# Tuning a minibinder against single-stranded DNA-binding protein

The binder covers a face of single-stranded DNA-binding protein made mostly of β-strands, with loop residues along its edge. Nonpolar and aromatic side chains lie there among polar ones and exposed backbone groups.

Target sequence: MASVNKVILIGNLGQPPDVRITNSGSKVAEISLATTSYFTRDNERVEKTQWHTVTLWNKLAEIVERYTGKGSSVYIEGRLETEKWQDQNGQNRYTTKVIAESIQLLGSNTRR

Starting minibinder, 75 residues: DDDEEEGLTPEERAEFERMYRVFRAEAAKNPNADPVEIVRIIIRLLREAQERNPALADVYARAVRLELRRHGILQ

Computed backbone of the complex, before any changes:
Amino acid sequence: MASVNKVILIGNLGQPPDVRITNSGSKVAEISLATTSYFTRDNERVEKTQWHTVTLWNKLAEIVERYTGKGSSVYIEGRLETEKWQDQNGQNRYTTKVIAESIQLLGSNTRR
Amino acid sequence: DDDEEEGLTPEERAEFERMYRVFRAEAAKNPNADPVEIVRIIIRLLREAQERNPALADVYARAVRLELRRHGILQ
Repeated sequence: MASVNKVILIGNLGQPPDVRITNSGSKVAEISLATTSYFTRDNERVEKTQWHTVTLWNKLAEIVERYTGKGSSVYIEGRLETEKWQDQNGQNRYTTKVIAESIQLLGSNTRR
Repeated sequence: DDDEEEGLTPEERAEFERMYRVFRAEAAKNPNADPVEIVRIIIRLLREAQERNPALADVYARAVRLELRRHGILQ
């Protein structure tokens, strides 16, 4: 059996997408997506926001570039990828991102 | 929470309400469905509605956001 690596997110963009063209000519976008959880502590509801870095390639990058901005709601299916890199002191650092495989635009959240 | 209905024409409001009734009907068919299954059904219904009537695409997205917020899925 192969493995399963699936992420499903619904949330809101915290800022406009950061879009660029790679050296190979591919379009890539990065968004910060907020999701909110609720749990009970001492009989009070507590809200906790988590931020996810989502990378979108090519057609998906073009979609977010053209149709989303700060506060836009989106549905994302994708996978986790962890990137290893070295900081300026030579130490290994790890960044985990979601790589989008599909998107559904849910429009702007105008009611905050 | 009804802000998603603000500013809709009578036609748009009728379609908004129709979509919401469709979501409620699907929920009634699957009272024990897990949240991921519910979300995927709602997204499929949204895509189908937008394909059928692209002029009302934003109206259908508003109905989805309301439904997701009522389920505690969207803030």

All structures and binding changes here are computed, and none is measured. Each trial makes one replacement in the baseline, meaning the best design so far, and is compared with it.

## Trial 1: I43E

I43E seems to diminish predicted affinity sharply. The binder's Ile43, on helix 2, rests against the target's Tyr75 and Gln104, whereas the glutamate variant cannot be placed reliably. Partly burying a charge where a hydrophobic side chain sat is probably costly.

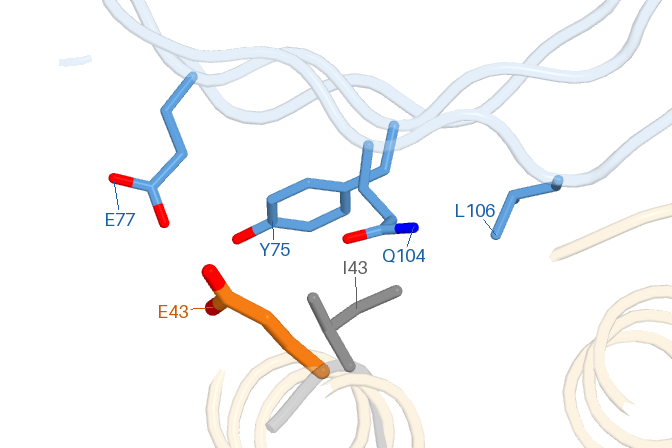
I43E laid onto the earlier pose, with the old side chain gray, the new one orange, and target residues Tyr75, Glu77, Gln104 and Leu106 blue. Throughout, dashed lines are the polar contacts of just the one model drawn; only those that persist from model to model count as bonds in the text.

## Trial 2: I43R

The modelled interaction between the target and the I43R variant suffers badly. Arginine could in principle pair with the target's Glu77, but no dependable complex emerges. Neither charge appears to substitute for isoleucine's nonpolar packing.

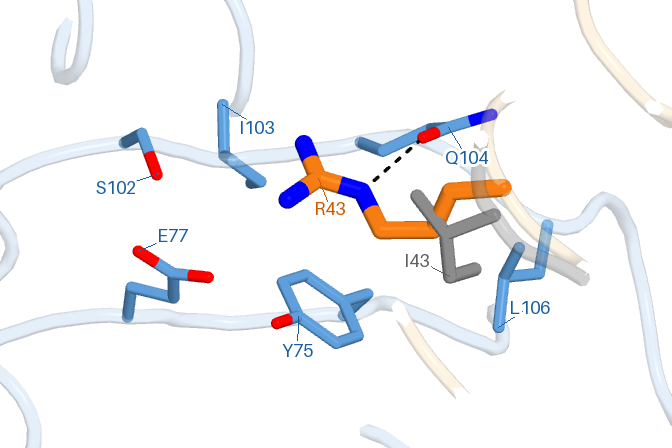
I43R beside target residues Tyr75, Glu77 and Gln104.

## Trial 3: I43Y

Adding I43Y to the binder is expected to make binding much weaker. Tyrosine is uncharged, yet the binding arrangement again becomes uncertain. Its ring may not fit the space isoleucine fills against the target's Tyr75 and Gln104.

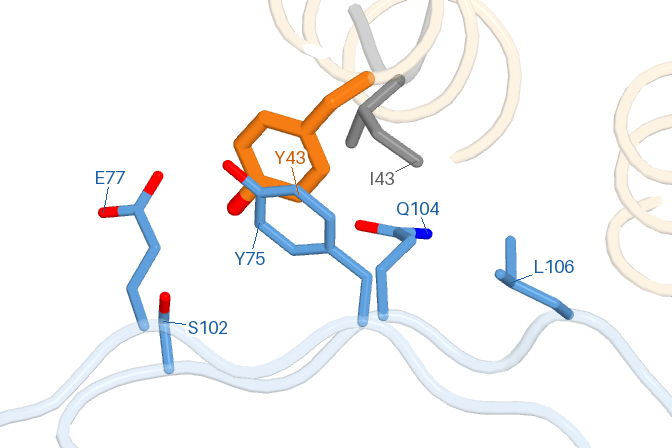
I43Y with target residues Tyr75, Gln104 and Leu106.

## Trial 4: A61L

The A61L form of the binder is predicted to grip the target far less tightly. Ala61, on the binder's helix 3, lies against the target's Leu106. Leucine might crowd that spot, although without a trustworthy structure of the variant this is a guess.

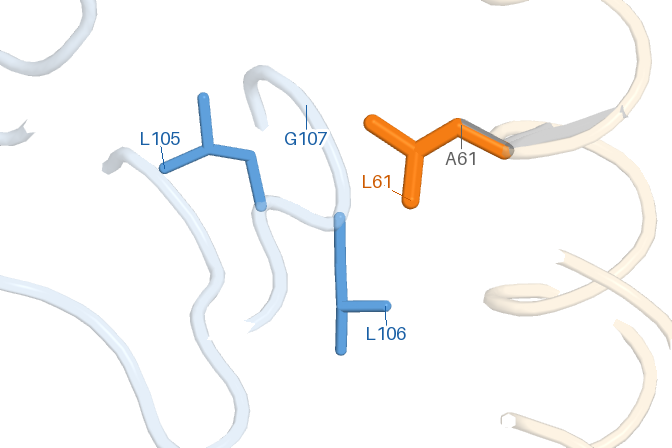
A61L laid onto the earlier pose, near target residues Leu105, Leu106 and Gly107.

## Trial 5: V39A

V39A seems to enhance computed affinity. Val39, on the binder's helix 2, contacts the target's Ile10 and Tyr75, while alanine only grazes Ile10. Reduced contact does not explain a gain, but alanine favors helices more than valine does and may let this one settle better. V39A joins the baseline.

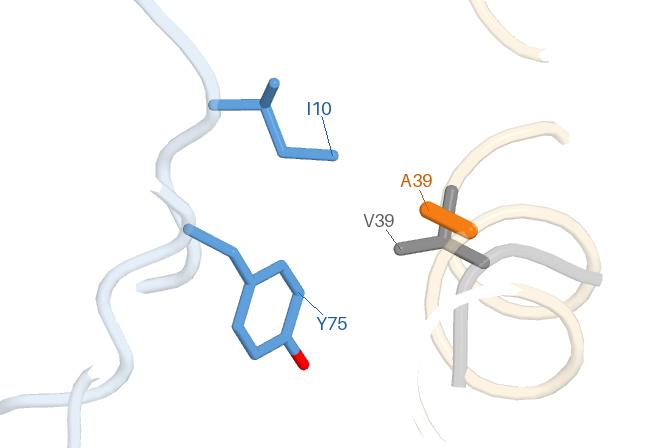
V39A facing target residues Ile10 and Tyr75.

## Trial 6: I73L

The predicted interaction between the target and the I73L variant benefits. In the binder's terminal loop, Ile73 leans on the target's Ile10, which leucine scarcely reaches. The binder's Arg65 also loses a hydrogen bond to the backbone of the target's Ser108, so the contacts leave the improvement unexplained. The baseline becomes V39A+I73L.

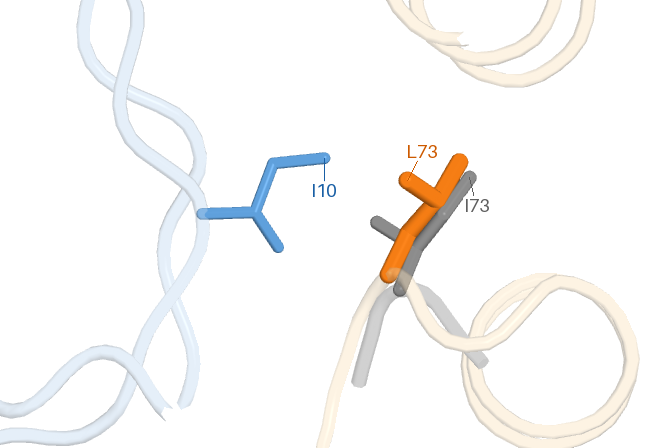
I73L next to target residue Ile10.

## Trial 7: Q75H

Adding Q75H should make predicted binding about the same. The binder's last residue, Gln75, hydrogen-bonds to the target's Thr36 and Glu47 and touches Thr36. Histidine bonds to Tyr38 and Glu47 instead, resting against Thr36 and Tyr38. This looks like an even exchange between polar side chains, and the baseline keeps glutamine.

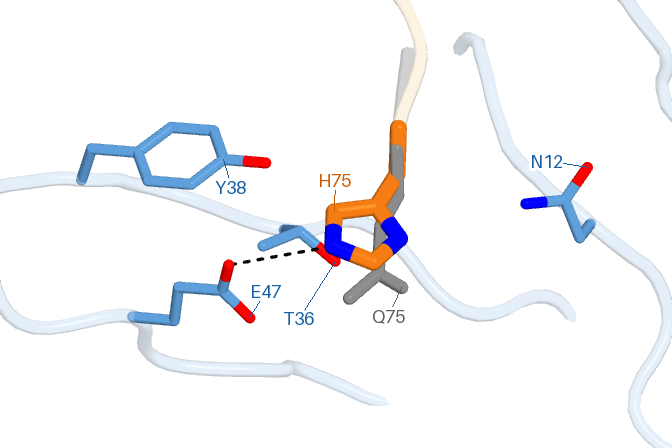
Q75H among target residues Asn12, Thr36, Tyr38 and Glu47.

## Trial 8: N53E

The N53E form is predicted to grip the target about as tightly. Neither side chain makes lasting target contact from this binder loop, and the replacement is not kept. The bond from the binder's Arg65 to the target's Ser108 returns here, as it does with Q75H, suggesting that it matters little alone.

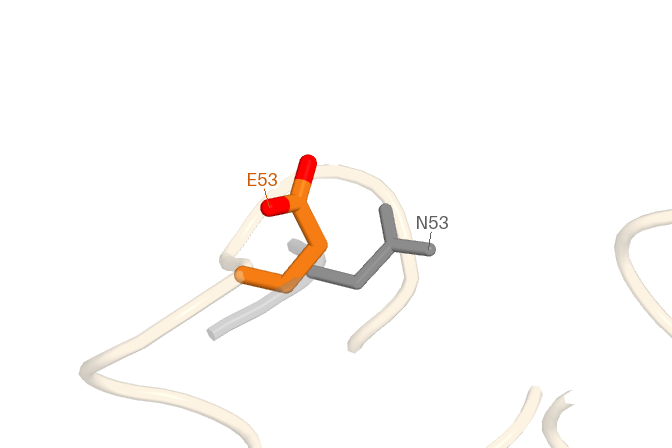
N53E, with no target residue near enough to draw.

## Trial 9: A61L

A61L, now on the V39A+I73L baseline, seems to leave modelled affinity intact. Alanine here only brushes the target's Leu106, and leucine packs against it. The binder's Arg40 and Leu68 gain contact with the target's Ile8 and Leu106, respectively. Meanwhile, its Arg65 leaves the target's Gly107, and its Leu74 leaves the target's Ile10 and Ser73.

These shifts may cancel out, and Ala61 stays. The contrast with trial 4 shows how much a replacement can depend on the rest of the binder.

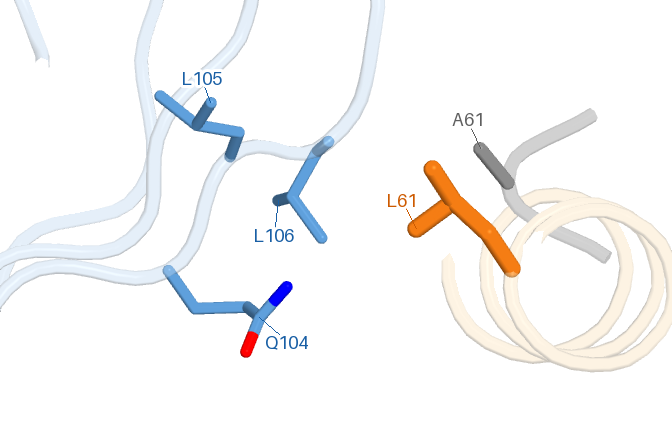
A61L beside target residues Gln104, Leu105 and Leu106.

## Trial 10: I43W

The computed interaction with the I43W variant suffers greatly. Isoleucine's fit against the target's Tyr75 and Gln104 gives way to an unreliable placement of the binder. As with tyrosine, excess bulk is the likely problem.

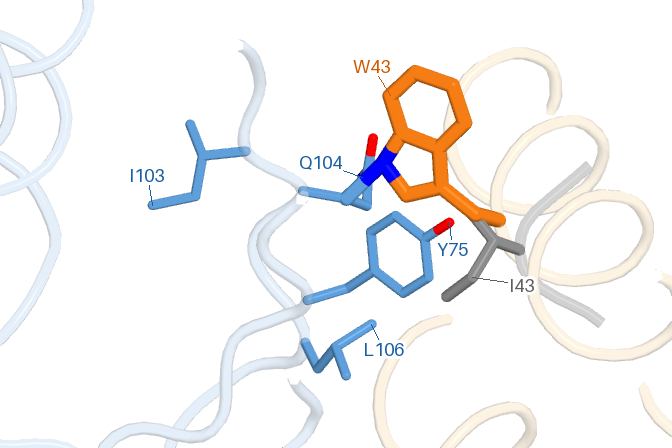
I43W with target residues Tyr75, Ile103, Gln104 and Leu106.

## Trial 11: V64E

Adding V64E is expected to make binding far weaker. Val64, on the binder's helix 3, makes only glancing contact with the target's Leu106, yet glutamate yields no convincing complex. A charge may be poorly tolerated beside that leucine, or may disturb the binder's own packing.

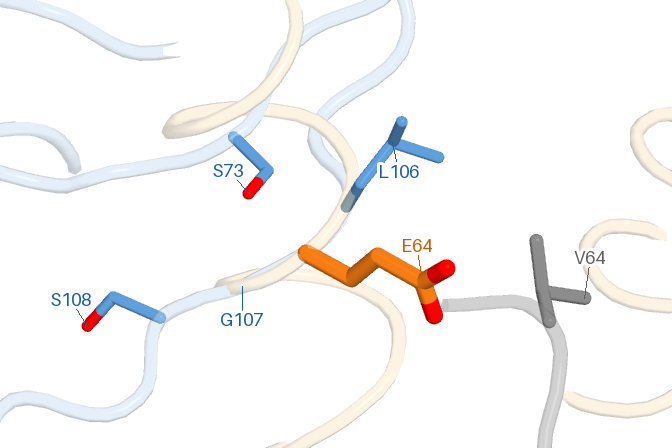
V64E laid onto the earlier pose, near target residues Ser73, Leu106, Gly107 and Ser108.

## Trial 12: I43T

The I43T form is predicted to grip much less tightly. Threonine still meets the target's Tyr75 and Gln104, though the binder's Arg47 stops packing against Gln104. That small change hardly accounts for so large a drop. Threonine branches like isoleucine but is shorter and polar, so it probably buries too little nonpolar surface.

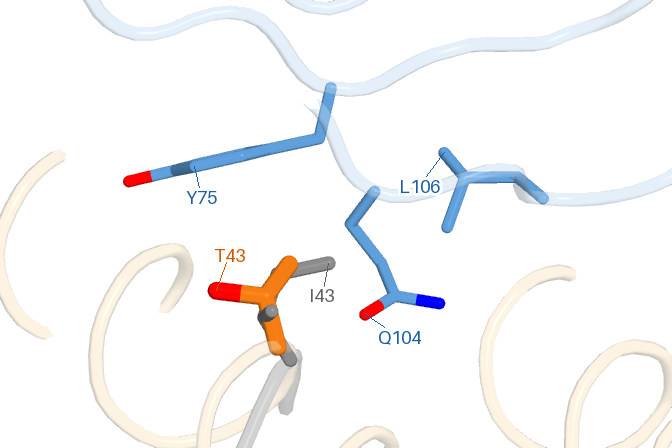
I43T against target residues Tyr75, Gln104 and Leu106.

## Trial 13: A61Q

A61Q seems to enhance predicted affinity. Where alanine just skims the target's Leu106, glutamine lies along it and hydrogen-bonds to the backbone of the target's Leu105. The binder's Arg65 also regains its bond to the target's Ser108. Glutamine plausibly helps by combining packing with a polar bond that leucine cannot supply. The baseline becomes V39A+A61Q+I73L.

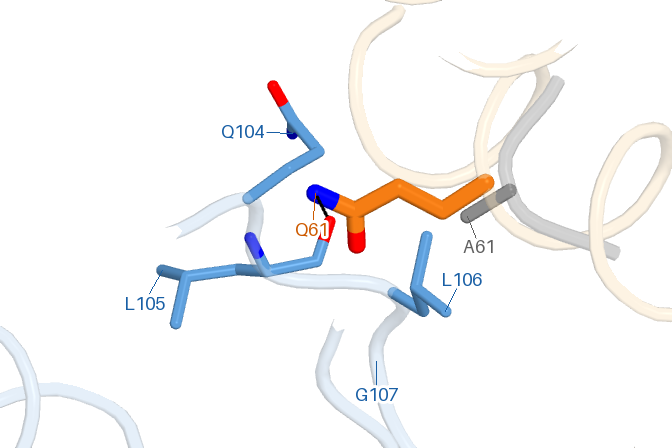
A61Q alongside target residues Gln104, Leu105, Leu106 and Gly107.

## Trial 14: Q61D

The modelled interaction with the Q61D variant suffers severely. Aspartate keeps contact with the target's Leu106 but loses the bond to the Leu105 backbone. It is shorter than glutamine and lacks a side-chain donor, so it may leave an unpaired charge against the strand.

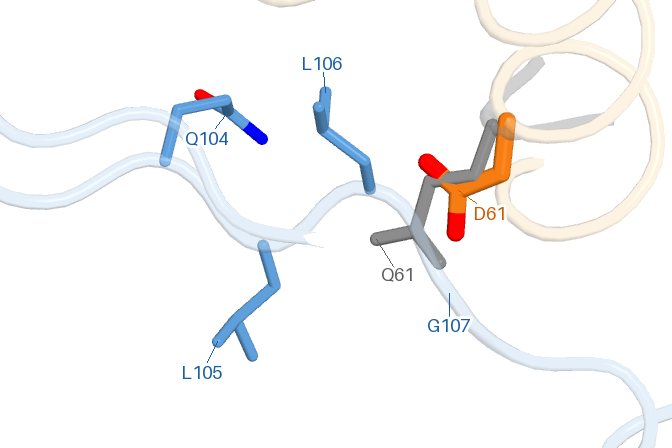
Q61D near target residues Gln104, Leu105, Leu106 and Gly107.

## Trial 15: L46N

Adding L46N should make computed binding much weaker. Leu46, on the binder's helix 2, presses against the target's Gln104. Asparagine hydrogen-bonds to that residue instead, while the binder's Arg47 loses both its bond and its packing there. The new bond apparently cannot repay the loss of nonpolar cover and a neighbor's contacts.

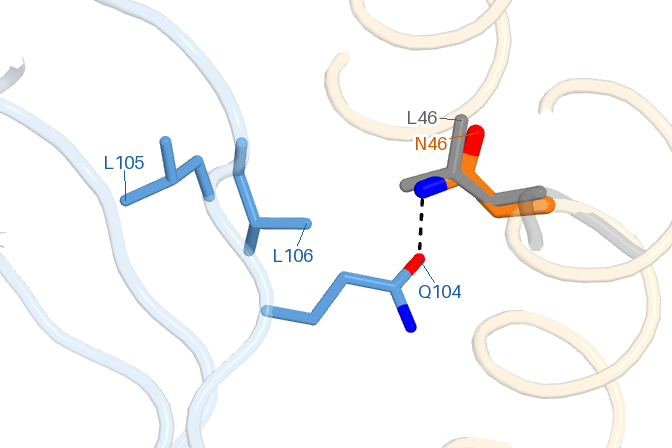
L46N with target residues Gln104, Leu105 and Leu106.

## Trial 16: R65H

The R65H form is predicted to grip less tightly. Arg65, on the binder's helix 3, stretches along the target's Leu106, Gly107 and Ser108, bonding to the backbone of Leu106 and Ser108. Histidine retains only the Leu106 bond and touches the target's Thr110, probably because it lacks arginine's length and multiple donors. The binder's Leu68 gains packing against the target's Leu106, and its Gln75 a bond to the target's Tyr38, but these evidently fall short. Arg65 stays.

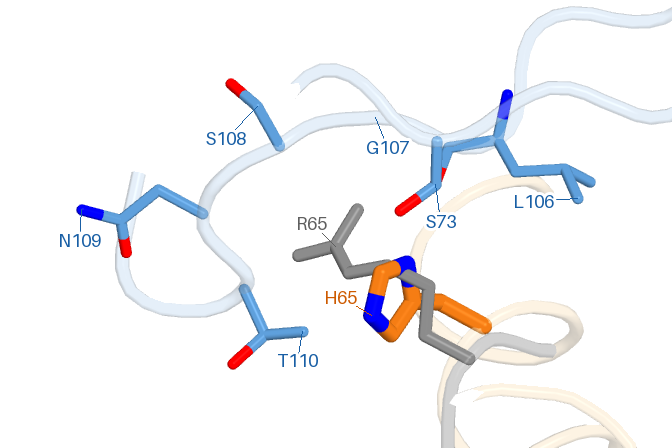
R65H beside target residues Leu106, Gly107, Ser108 and Thr110.

## The final design: V39A+A61Q+I73L

The best design overall is V39A+A61Q+I73L. Its predicted binding is far better than the start's, and its interface is modelled with confidence.

Final sequence: DDDEEEGLTPEERAEFERMYRVFRAEAAKNPNADPVEIARIIIRLLREAQERNPALADVYQRAVRLELRRHGLLQ

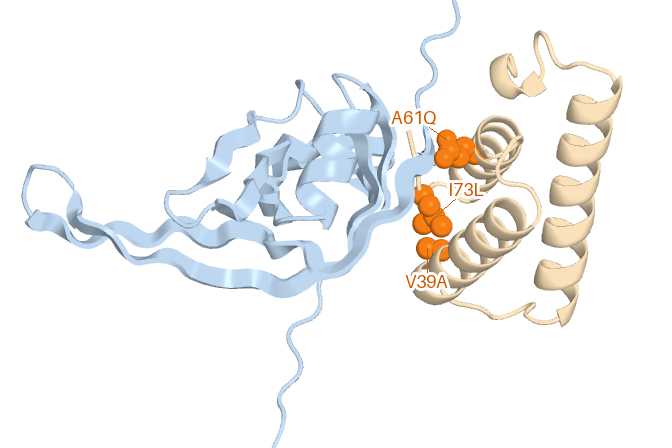
The whole final complex, with the target pale blue, the binder pale orange and the V39A+A61Q+I73L side chains as orange spheres.

## What this target wants from a binder

The predictions favor medium-sized aliphatic side chains on helix 2: Ile43 against the target's Tyr75 and Gln104, and Leu46 against Gln104. On helix 3 they favor long hydrogen-bond donors, Gln61 and Arg65, which can pack along the target's Leu106 while reaching nearby backbone. Alanine is preferred to valine at binder position 39, and leucine to isoleucine at 73, despite making less contact.

The final model also pairs the binder's Arg40 with the target's Glu77 in a salt bridge, bonds its Arg47 to the target's Ile103 backbone and Gln104, and sets its Leu68 and Leu74 against the target's Ile10. No trial tests these four binder positions directly. Binder positions 53 and 75 each tolerate the one replacement tried.

On the binder, the predictions argue against charged, aromatic or small polar side chains at 43, asparagine at 46, aspartate at 61, glutamate at 64 and histidine at 65. Leucine at 61 is neutral at best, and its effect depends on the surrounding design.